The target, called simply the target below, was a DUF4911 domain-containing protein from Candidatus Binataceae, and the binder was an antibody Fv, a heavy chain (H:) paired with a light chain (L:). Structures and changes in binding alike were computed, read from how favorably a structure prediction model judged each variant's interface, and nothing here was measured. Residues are counted sequentially along each chain as shown, not by an antibody numbering scheme.

Target sequence: MDMKSNDRHDDPAASASAGPAIKSVLFWIEPRKMTLFKAIIESYDNLATLRTEDPIHHRLRLYYGIESEADVMDLLDRIAAEFLLRRLE

Starting design: VH: QVQLVQSGSEVKKPGASVKVSCKASGYNITRKGISWVRQAPGQGLEWMGWINFSDGETKYGNNLQGRVTVTTDTSTATAYMEVRSLTSDDTAVYYCARANSRFSPSHIDVWGQGTLVTVSS VL: DVVMTQSPLSLPVTLGQPASISCRSSQSLLRSIGSTSLNWFQQRPGQSPRRLIYKVSNRDSGVPDRFSGSGSGTTFTLKISRVEAEDVGIYYCMQGVNGTVTFGQGTKVEIK

Computed backbone of the complex, before any changes:
Amino acid sequence: MDMKSNDRHDDPAASASAGPAIKSVLFWIEPRKMTLFKAIIESYDNLATLRTEDPIHHRLRLYYGIESEADVMDLLDRIAAEFLLRRLE
Amino acid sequence: QVQLVQSGSEVKKPGASVKVSCKASGYNITRKGISWVRQAPGQGLEWMGWINFSDGETKYGNNLQGRVTVTTDTSTATAYMEVRSLTSDDTAVYYCARANSRFSPSHIDVWGQGTLVTVSS
Amino acid sequence: DVVMTQSPLSLPVTLGQPASISCRSSQSLLRSIGSTSLNWFQQRPGQSPRRLIYKVSNRDSGVPDRFSGSGSGTTFTLKISRVEAEDVGIYYCMQGVNGTVTFGQGTKVEIK
Repeated sequence: MDMKSNDRHDDPAASASAGPAIKSVLFWIEPRKMTLFKAIIESYDNLATLRTEDPIHHRLRLYYGIESEADVMDLLDRIAAEFLLRRLE
Repeated sequence: QVQLVQSGSEVKKPGASVKVSCKASGYNITRKGISWVRQAPGQGLEWMGWINFSDGETKYGNNLQGRVTVTTDTSTATAYMEVRSLTSDDTAVYYCARANSRFSPSHIDVWGQGTLVTVSS
Repeated sequence: DVVMTQSPLSLPVTLGQPASISCRSSQSLLRSIGSTSLNWFQQRPGQSPRRLIYKVSNRDSGVPDRFSGSGSGTTFTLKISRVEAEDVGIYYCMQGVNGTVTFGQGTKVEIK
């Protein structure tokens, strides 16, 4: 068994490679719903970061760690019809 | 380590109620839920309901005719499931399982050991 | 209510041979923005269920790579590339669209 004798990890930066994967989803939103949508997303602690990708064409990108993916997708699924969300890639 | 430990087996008469507990440990229960699933002898899995620890939101399966109530006590990290007006058709193993999402019962990933409830006349 | 229908319900297999289990939903599980929540569980004799596959094709931690999931819309498949003795048990698909959960009837895998 090649288990290390100690978990000291003298080089934590090297062993920590990339952190949890960060994912994103790009979508269009009904323009009149944008302010409420942003408020909803921002109301949830440690859920996701919302960026406006293209304000003229109402394209938003939501960034989230892989550990939050279930929550993000469940929330988007819950509200997609009301906010007329359409995934764009 | 995530662990769900259920109360012990029970024997009940028809018409009685049963309340099964499920104590969660090894994770932050806030923003997570517990689903309850039962399995009659030799039968498949039947989802009964779900509760979210953070806000107490519940959802129930359609087949239990309002006889099921799920609750939580966040201070003890414990979920409860009660079935009222028992019949012999309610004889089953009752499982709790973690729903690993703030918004949905569907991300079932970790299961308790099960609680056998026997309803006999 | 979304009905999940598995086939076959009984699947005797020879050790080392592949096995395939089908799951069909009564409604499309395709989503316009969220992810498809189609999961597979294994229940070995006398044990609680264990998650194998989530979101159609993602293996859970510690699940051997001989298990794979696929499908979309209404039709989903669990494959075991080479059945081992420890794979005996009952396999369930599960959907969770719109805050409800339903399971397939189960497929009993046995060594013949």

The starting design sat mainly on a target helix rich in acidic residues. From CDR-H3, H:Phe103 lay against the target's Tyr44, Asp71, Asp74, Leu75 and Arg78, H:Arg102 formed a salt bridge with Asp71, H:Ser101 hydrogen-bonded to Asp71 and Asp74, and H:His107 hydrogen-bonded to Asp74 and touched Ala70. H:Arg31 in CDR-H1 paired with the target's Asp45, and H:Glu57 in CDR-H2 with its Arg78. On the light chain, L:Ile33 in CDR-L1 rested on the target's Leu76, while L:Arg31 and L:Lys55 made salt bridges with Asp77 and Glu69.

The first step combined H:R102K in CDR-H3 with L:I33M in CDR-L1. The pair was predicted to be harmless, with no real change in affinity, and the parent stayed as it was. H:Lys102 lost the salt bridge to the target's Asp71 but kept the backbone hydrogen bond there and rested on Tyr44. L:Met33 still covered Leu76 and also reached Asp77 and Arg87. The wider light-chain contact may have made up for the lost salt bridge.

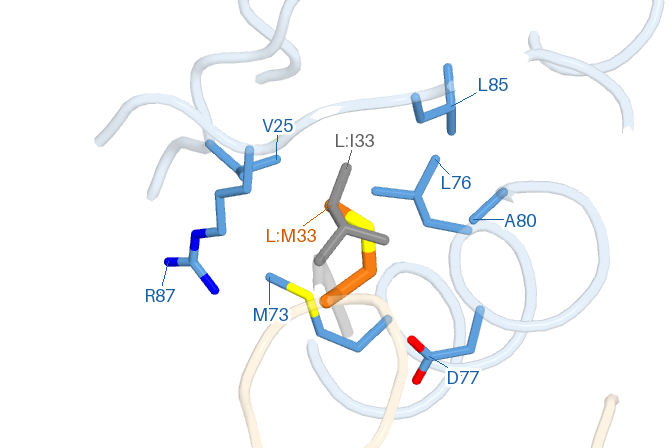
Close-up of L:I33M, with the old side chain in gray, the new one in orange and target residues including Leu76, Asp77 and Arg87 in blue. In every panel, a dashed line is a polar contact in that particular model; the text follows the consensus of the predictions, so the two can differ.

Next came H:S101Y in CDR-H3 with L:I33V in CDR-L1. Predicted affinity fell, and the parent was kept. H:Ser101 had hydrogen-bonded to the target's Asp71 and Asp74, and L:Ile33 had covered Leu76. The model gave no reliable placement for the new pair, so its contacts cannot explain the fall. Tyrosine is much larger than serine, and crowding beside the helix is one possible reason.

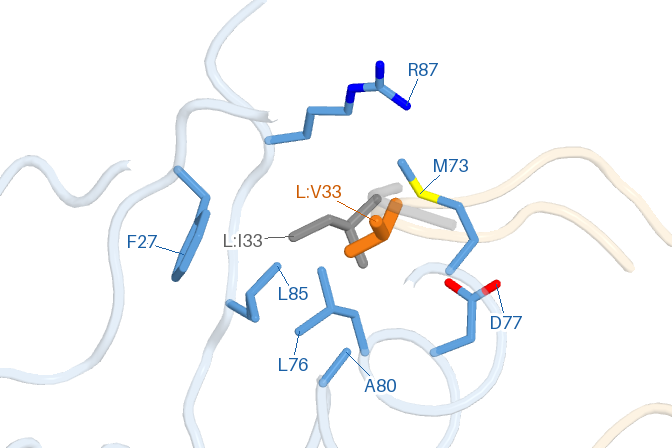
Close-up of L:I33V near the target's Met73, Leu76, Asp77 and Arg87.

The following step changed two neighbors in CDR-H3, H:R102I and H:F103E. Together they were predicted to be very harmful, and neither was carried forward. In the parent, H:Arg102 paired with the target's Asp71, and the ring of H:Phe103 covered Tyr44, Leu75 and the nearby acids. The variant's pose was too uncertain to read. Glutamate would bring negative charge towards Asp71 and Asp74, which probably repelled it, though the loss of H:Arg102 may have mattered as much.

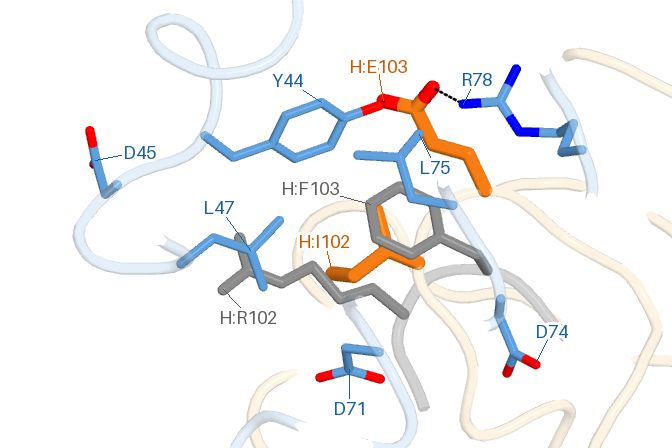
Close-up of H:R102I and H:F103E near the target's Tyr44, Asp71, Asp74 and Leu75.

Then H:R31N in CDR-H1 was joined with H:H107R in CDR-H3. This variant was predicted to bind far better, and both substitutions entered the parent. H:Asn31 no longer held the target's Asp45. H:Arg107 replaced the histidine's hydrogen bond to Asp74 with a salt bridge and still lay against Ala70. The pose shifted, and H:Arg102 gave up its own salt bridge with Asp71. A firm positive charge facing Asp74 likely helped, but the two changes were never separated.

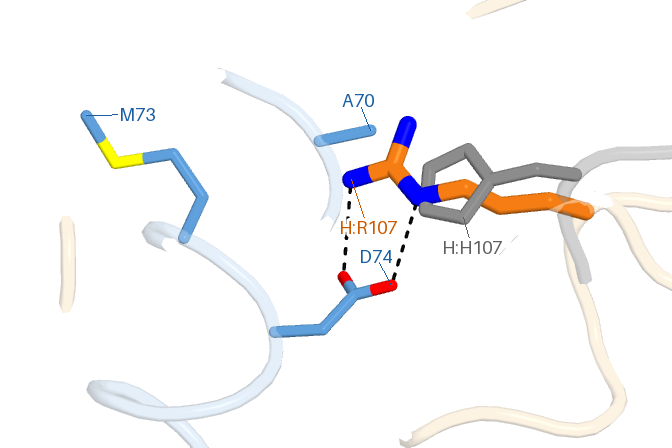
Close-up of H:H107R near the target's Ala70, Met73 and Asp74.

From this new parent, a step made three substitutions, H:E57Q and H:K59F in CDR-H2 and H:R102Y in CDR-H3. Predicted affinity dropped sharply, and the parent was retained. H:Glu57 had held the target's Arg78 by a salt bridge, H:Lys59 had no steady contact, and H:Arg102 rested on Tyr44 and Asp71. No trustworthy pose emerged. Glutamine cannot offer Arg78 a negative charge, a plausible part of the loss, but the three effects cannot be told apart.

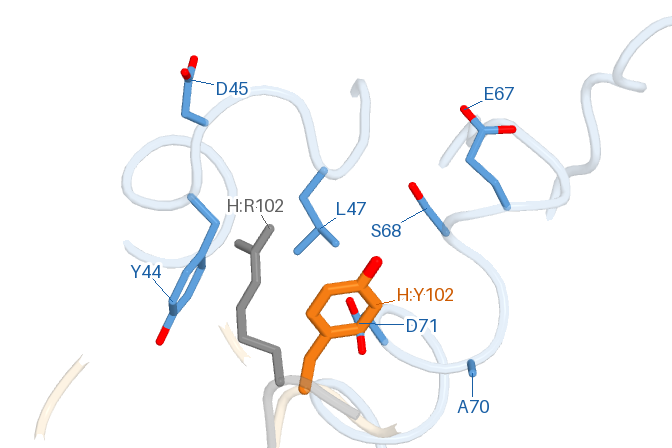
Close-up of H:R102Y, laid onto the earlier design's pose, near the target's Tyr44, Asp45 and Asp71.

H:R107V in CDR-H3 was then paired with L:I33Y in CDR-L1. Predicted affinity was essentially unchanged, and the parent stood. H:Val107 had no steady contact, so the salt bridge to the target's Asp74 was gone. L:Tyr33 kept the contacts with Met73, Leu76 and Asp77 and added Ala80 and Arg87. The larger aromatic side chain may have offset what was lost on the heavy chain.

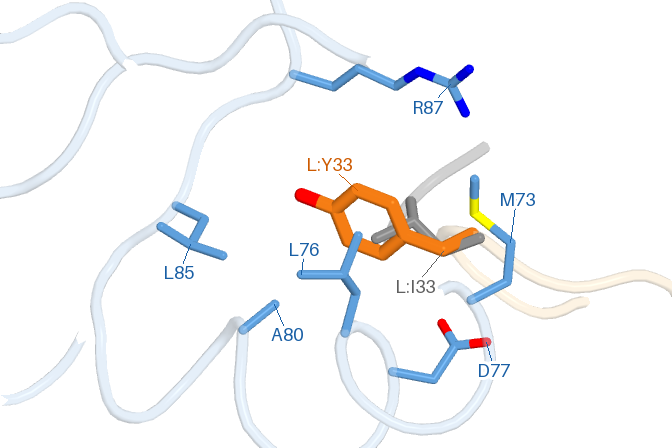
Close-up of L:I33Y near the target's Met73, Leu76, Asp77, Ala80 and Arg87.

In another CDR-H3 pair, H:R102Q accompanied H:R107E. The combination was predicted to be severely harmful and was dropped. H:Arg107 had been bound to the target's Asp74 by opposite charge, while H:Arg102 lay on Tyr44 and Asp71. The new contacts could not be resolved. Reversing the charge opposite Asp74 probably caused repulsion, although H:R102Q may have contributed.

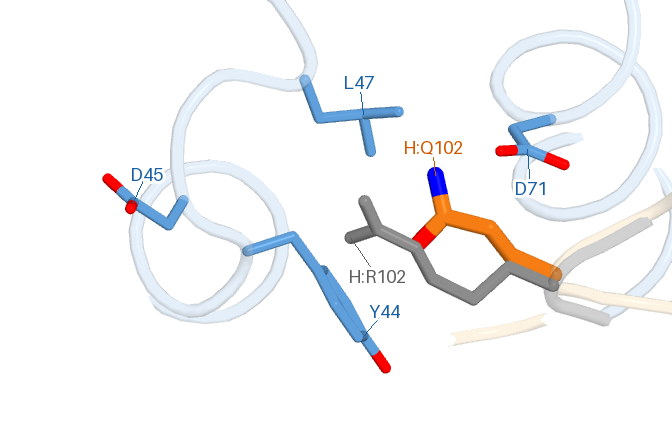
Close-up of H:R102Q, laid onto the earlier design's pose, near the target's Tyr44, Asp45, Leu47 and Asp71.

The next variant carried H:K59R in CDR-H2 with H:R102F and H:S104A in CDR-H3. It was predicted to bind much worse, leaving the parent in place. H:Lys59 had made no steady contact, H:Arg102 touched the target's Tyr44 and Asp71, and H:Ser104 lay against Asp74. Without a dependable pose, the contacts do not show which substitution did the damage. Swapping a charged side chain for a greasy one beside Asp71 is a possible factor.

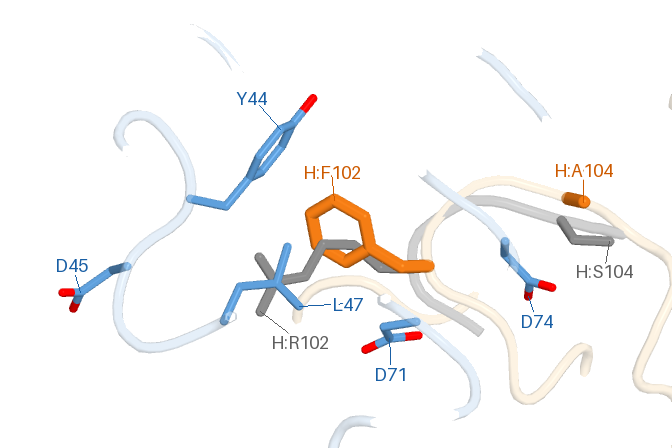
Close-up of H:R102F and H:S104A, laid onto the earlier design's pose, near the target's Tyr44, Asp71 and Asp74.

H:F103Y in CDR-H3 and L:I33R in CDR-L1 were tried together. They were predicted to be strongly harmful, and the parent did not change. H:Phe103 had covered the target's Tyr44 and Leu75, and L:Ile33 had covered Met73 and Leu76. The variant could not be placed with confidence. A charged arginine suits those greasy light-chain contacts poorly, so L:I33R is a reasonable suspect, but H:F103Y cannot be cleared.

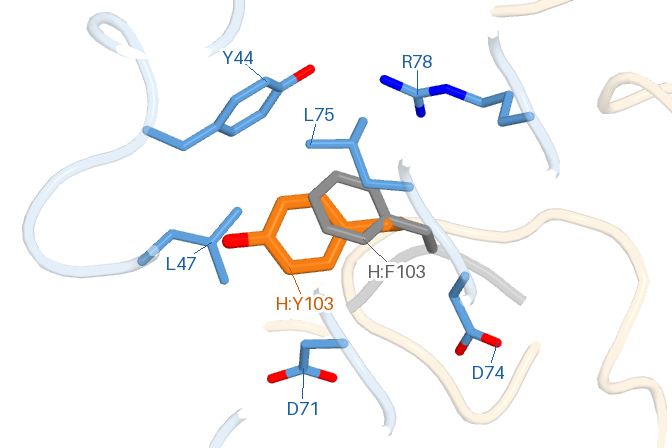
Close-up of H:F103Y near the target's Tyr44, Leu47, Asp74 and Leu75.

The next step returned to CDR-H3 with H:S101Y and H:R102K. Predicted affinity decreased greatly, and the parent was kept. H:Ser101 had hydrogen-bonded to the target's Asp74, and H:Arg102 had lain on Tyr44 and Asp71. Again the pose was unclear. H:R102K had been harmless in other company, whereas H:S101Y had already appeared in a weaker variant, so the bulk of tyrosine is the likelier problem, though not a proven one.

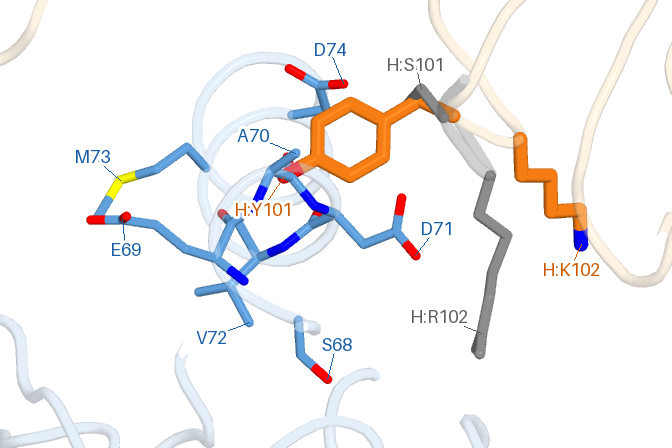
Close-up of H:R102K and H:S101Y, laid onto the earlier design's pose, near the target's Asp71 and Asp74.

H:E57D in CDR-H2 was next combined with H:R107M in CDR-H3. The result was predicted to be far weaker binding, and neither change was kept. H:Asp57, one carbon shorter than glutamate, made no steady contact with the target's Arg78. H:Met107 only grazed Ala70 and could not replace the salt bridge to Asp74. Two charge pairs were therefore lost at once, which probably explains the drop, but not how much each contributed.

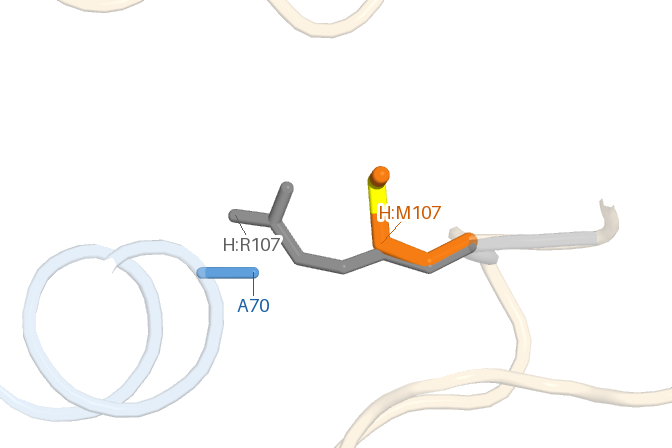
Close-up of H:R107M near the target's Ala70, with the old binder laid onto the new pose.

Three substitutions followed, H:S54A in CDR-H2 with L:I33F and L:G34S in CDR-L1. Predicted affinity rose clearly, and all three joined the parent. H:Ala54, like the serine before it, had no steady contact. L:Phe33 spread over the target's Val25, Phe27, Met73, Leu76, Asp77, Leu85 and Arg87, and L:Ser34 gained hydrogen bonds to Asp74 and Asp77. A large aromatic ring fits such a greasy surface, and this probably helped, with L:Ser34 perhaps sharing the credit.

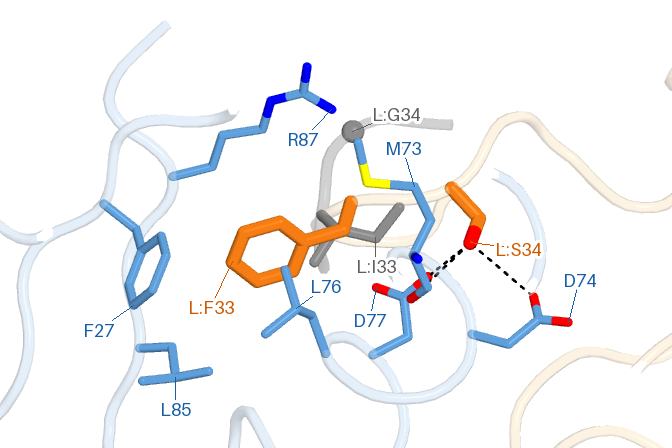
Close-up of L:I33F and L:G34S near the target's Phe27, Asp74, Leu76, Asp77 and Leu85.

H:R107H in CDR-H3 and L:F33I in CDR-L1 then put back the starting residues at both positions. The reversal was predicted to be very harmful, and the parent was left alone. H:His107 kept a hydrogen bond to the target's Asp74 but not the salt bridge. L:Ile33 touched only Leu76 and Arg87, losing Val25, Phe27, Met73 and Leu85. The smaller side chain probably left greasy surface uncovered, though the lost charge pair may have counted too.

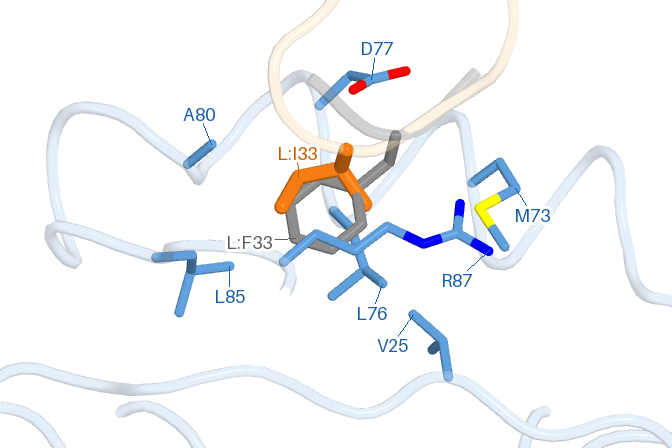
Close-up of L:F33I near the target's Val25, Met73, Leu76, Leu85 and Arg87.

Another pair joined H:E57Y in CDR-H2 to L:F33M in CDR-L1. It was predicted to bind much worse, so the parent remained. H:Tyr57 hardly met the target's Arg78, where glutamate had made a salt bridge. L:Met33 kept its backbone hydrogen bonds and its contacts with Phe27, Leu76, Leu85 and Arg87, but lost Val25 and Met73. Because the light chain kept much of its contact, losing the negative charge at H:57 may have been the heavier cost.

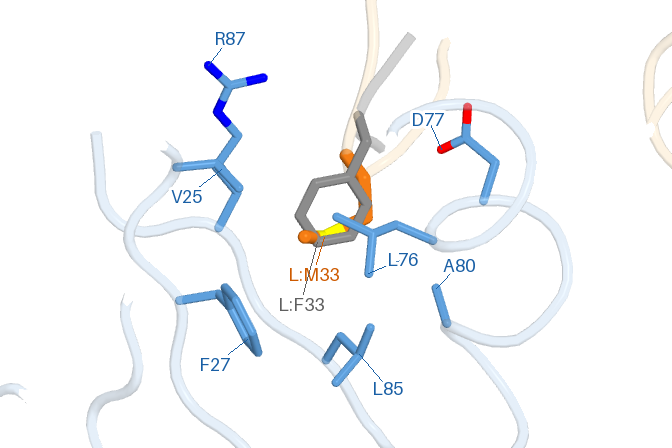
Close-up of L:F33M near the target's Val25, Phe27, Leu76, Leu85 and Arg87.

A further step brought together H:R102F and H:F103I in CDR-H3 and L:S32A in CDR-L1. Predicted affinity fell steeply, and nothing was carried forward. The binder took up a different pose. H:Phe102 now covered the target's Val25, Phe27, Leu76 and Leu85, surface that L:Phe33 had occupied, while H:Ile103 moved to Val25, Tyr64, Val72 and Met73. A second greasy aromatic side chain may have competed for that surface, but the change of pose prevents any finer reading.

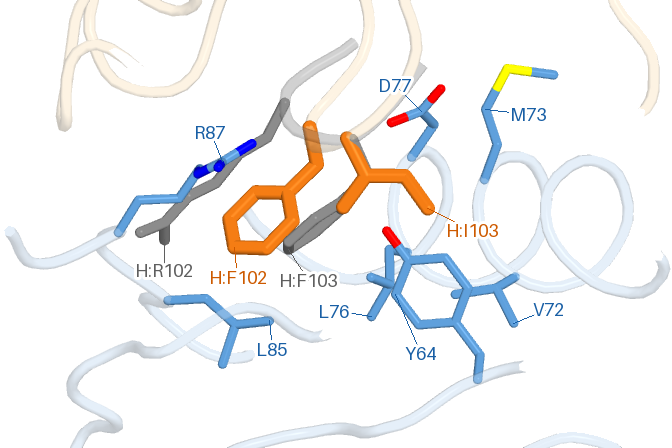
Close-up of H:F103I and H:R102F near the target's Tyr64, Val72, Met73 and Leu76, with the old binder laid onto the new pose.

L:S32E and L:S35G, both in CDR-L1, made up the next step. They were predicted to be helpful, by a clear margin, and both were adopted. L:Glu32 kept the backbone hydrogen bond to the target's Asp77, lay against Arg86 and Arg87, and hydrogen-bonded to the backbone of Arg87. L:Arg31 lost its salt bridge with Asp77, and position L:35 made no steady contact before or after. A negative side chain beside two arginines is a likely source of the gain, though L:S35G was not tested apart.

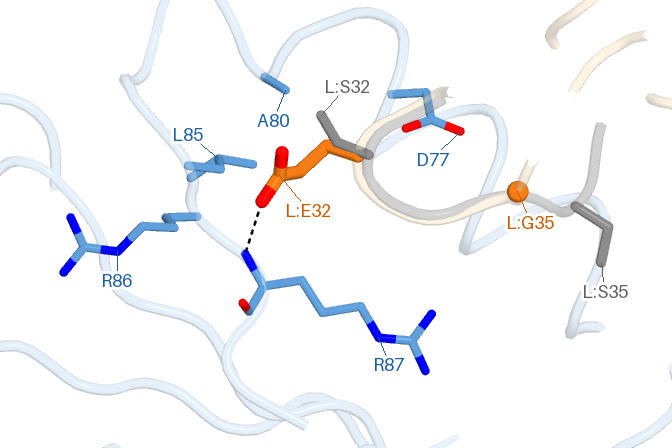
Close-up of L:S32E and L:S35G near the target's Asp77, Arg86 and Arg87.

That last variant was the best of the run, predicted to bind far better than the starting design. It carried H:R31N, H:S54A, H:H107R, L:S32E, L:I33F, L:G34S and L:S35G.

Final design: VH: QVQLVQSGSEVKKPGASVKVSCKASGYNITNKGISWVRQAPGQGLEWMGWINFADGETKYGNNLQGRVTVTTDTSTATAYMEVRSLTSDDTAVYYCARANSRFSPSRIDVWGQGTLVTVSS VL: DVVMTQSPLSLPVTLGQPASISCRSSQSLLREFSGTSLNWFQQRPGQSPRRLIYKVSNRDSGVPDRFSGSGSGTTFTLKISRVEAEDVGIYYCMQGVNGTVTFGQGTKVEIK

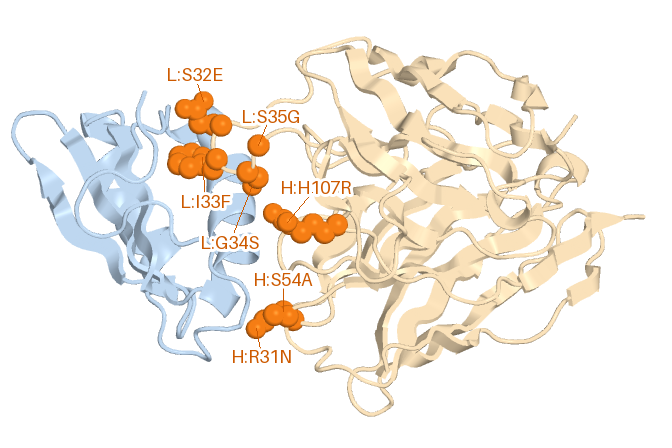
The whole final complex, with the target in pale blue, the binder in pale orange and the side chains that differ from the start as orange spheres.

Taken together, the predictions favored a binder that matched this target's charges and covered its greasy patch. At H:107 they favored arginine facing Asp74; glutamate there appeared only in a much weaker variant, while valine was tolerated alongside L:Tyr33. At H:57 they favored glutamate for Arg78, since every variant with glutamine, aspartate or tyrosine fell far behind, always with other changes present. H:103 seemed to need phenylalanine against Tyr44, Leu47 and Leu75, and H:101 a small polar residue such as serine. H:102 was less clear, as lysine was harmless once and the other replacements failed only in company. On the light chain, L:33 called for a large aromatic residue over Val25, Phe27, Leu76 and Leu85, ideally phenylalanine, with a small polar serine at L:34 near Asp74 and Asp77 and a glutamate at L:32 beside Arg86 and Arg87. The things to avoid were negative charge facing Asp71 and Asp74, the loss of the partner for Arg78, bulk at H:101, and arginine at L:33. Since every step changed more than one residue, these remain lessons about likely contributors, not isolated effects.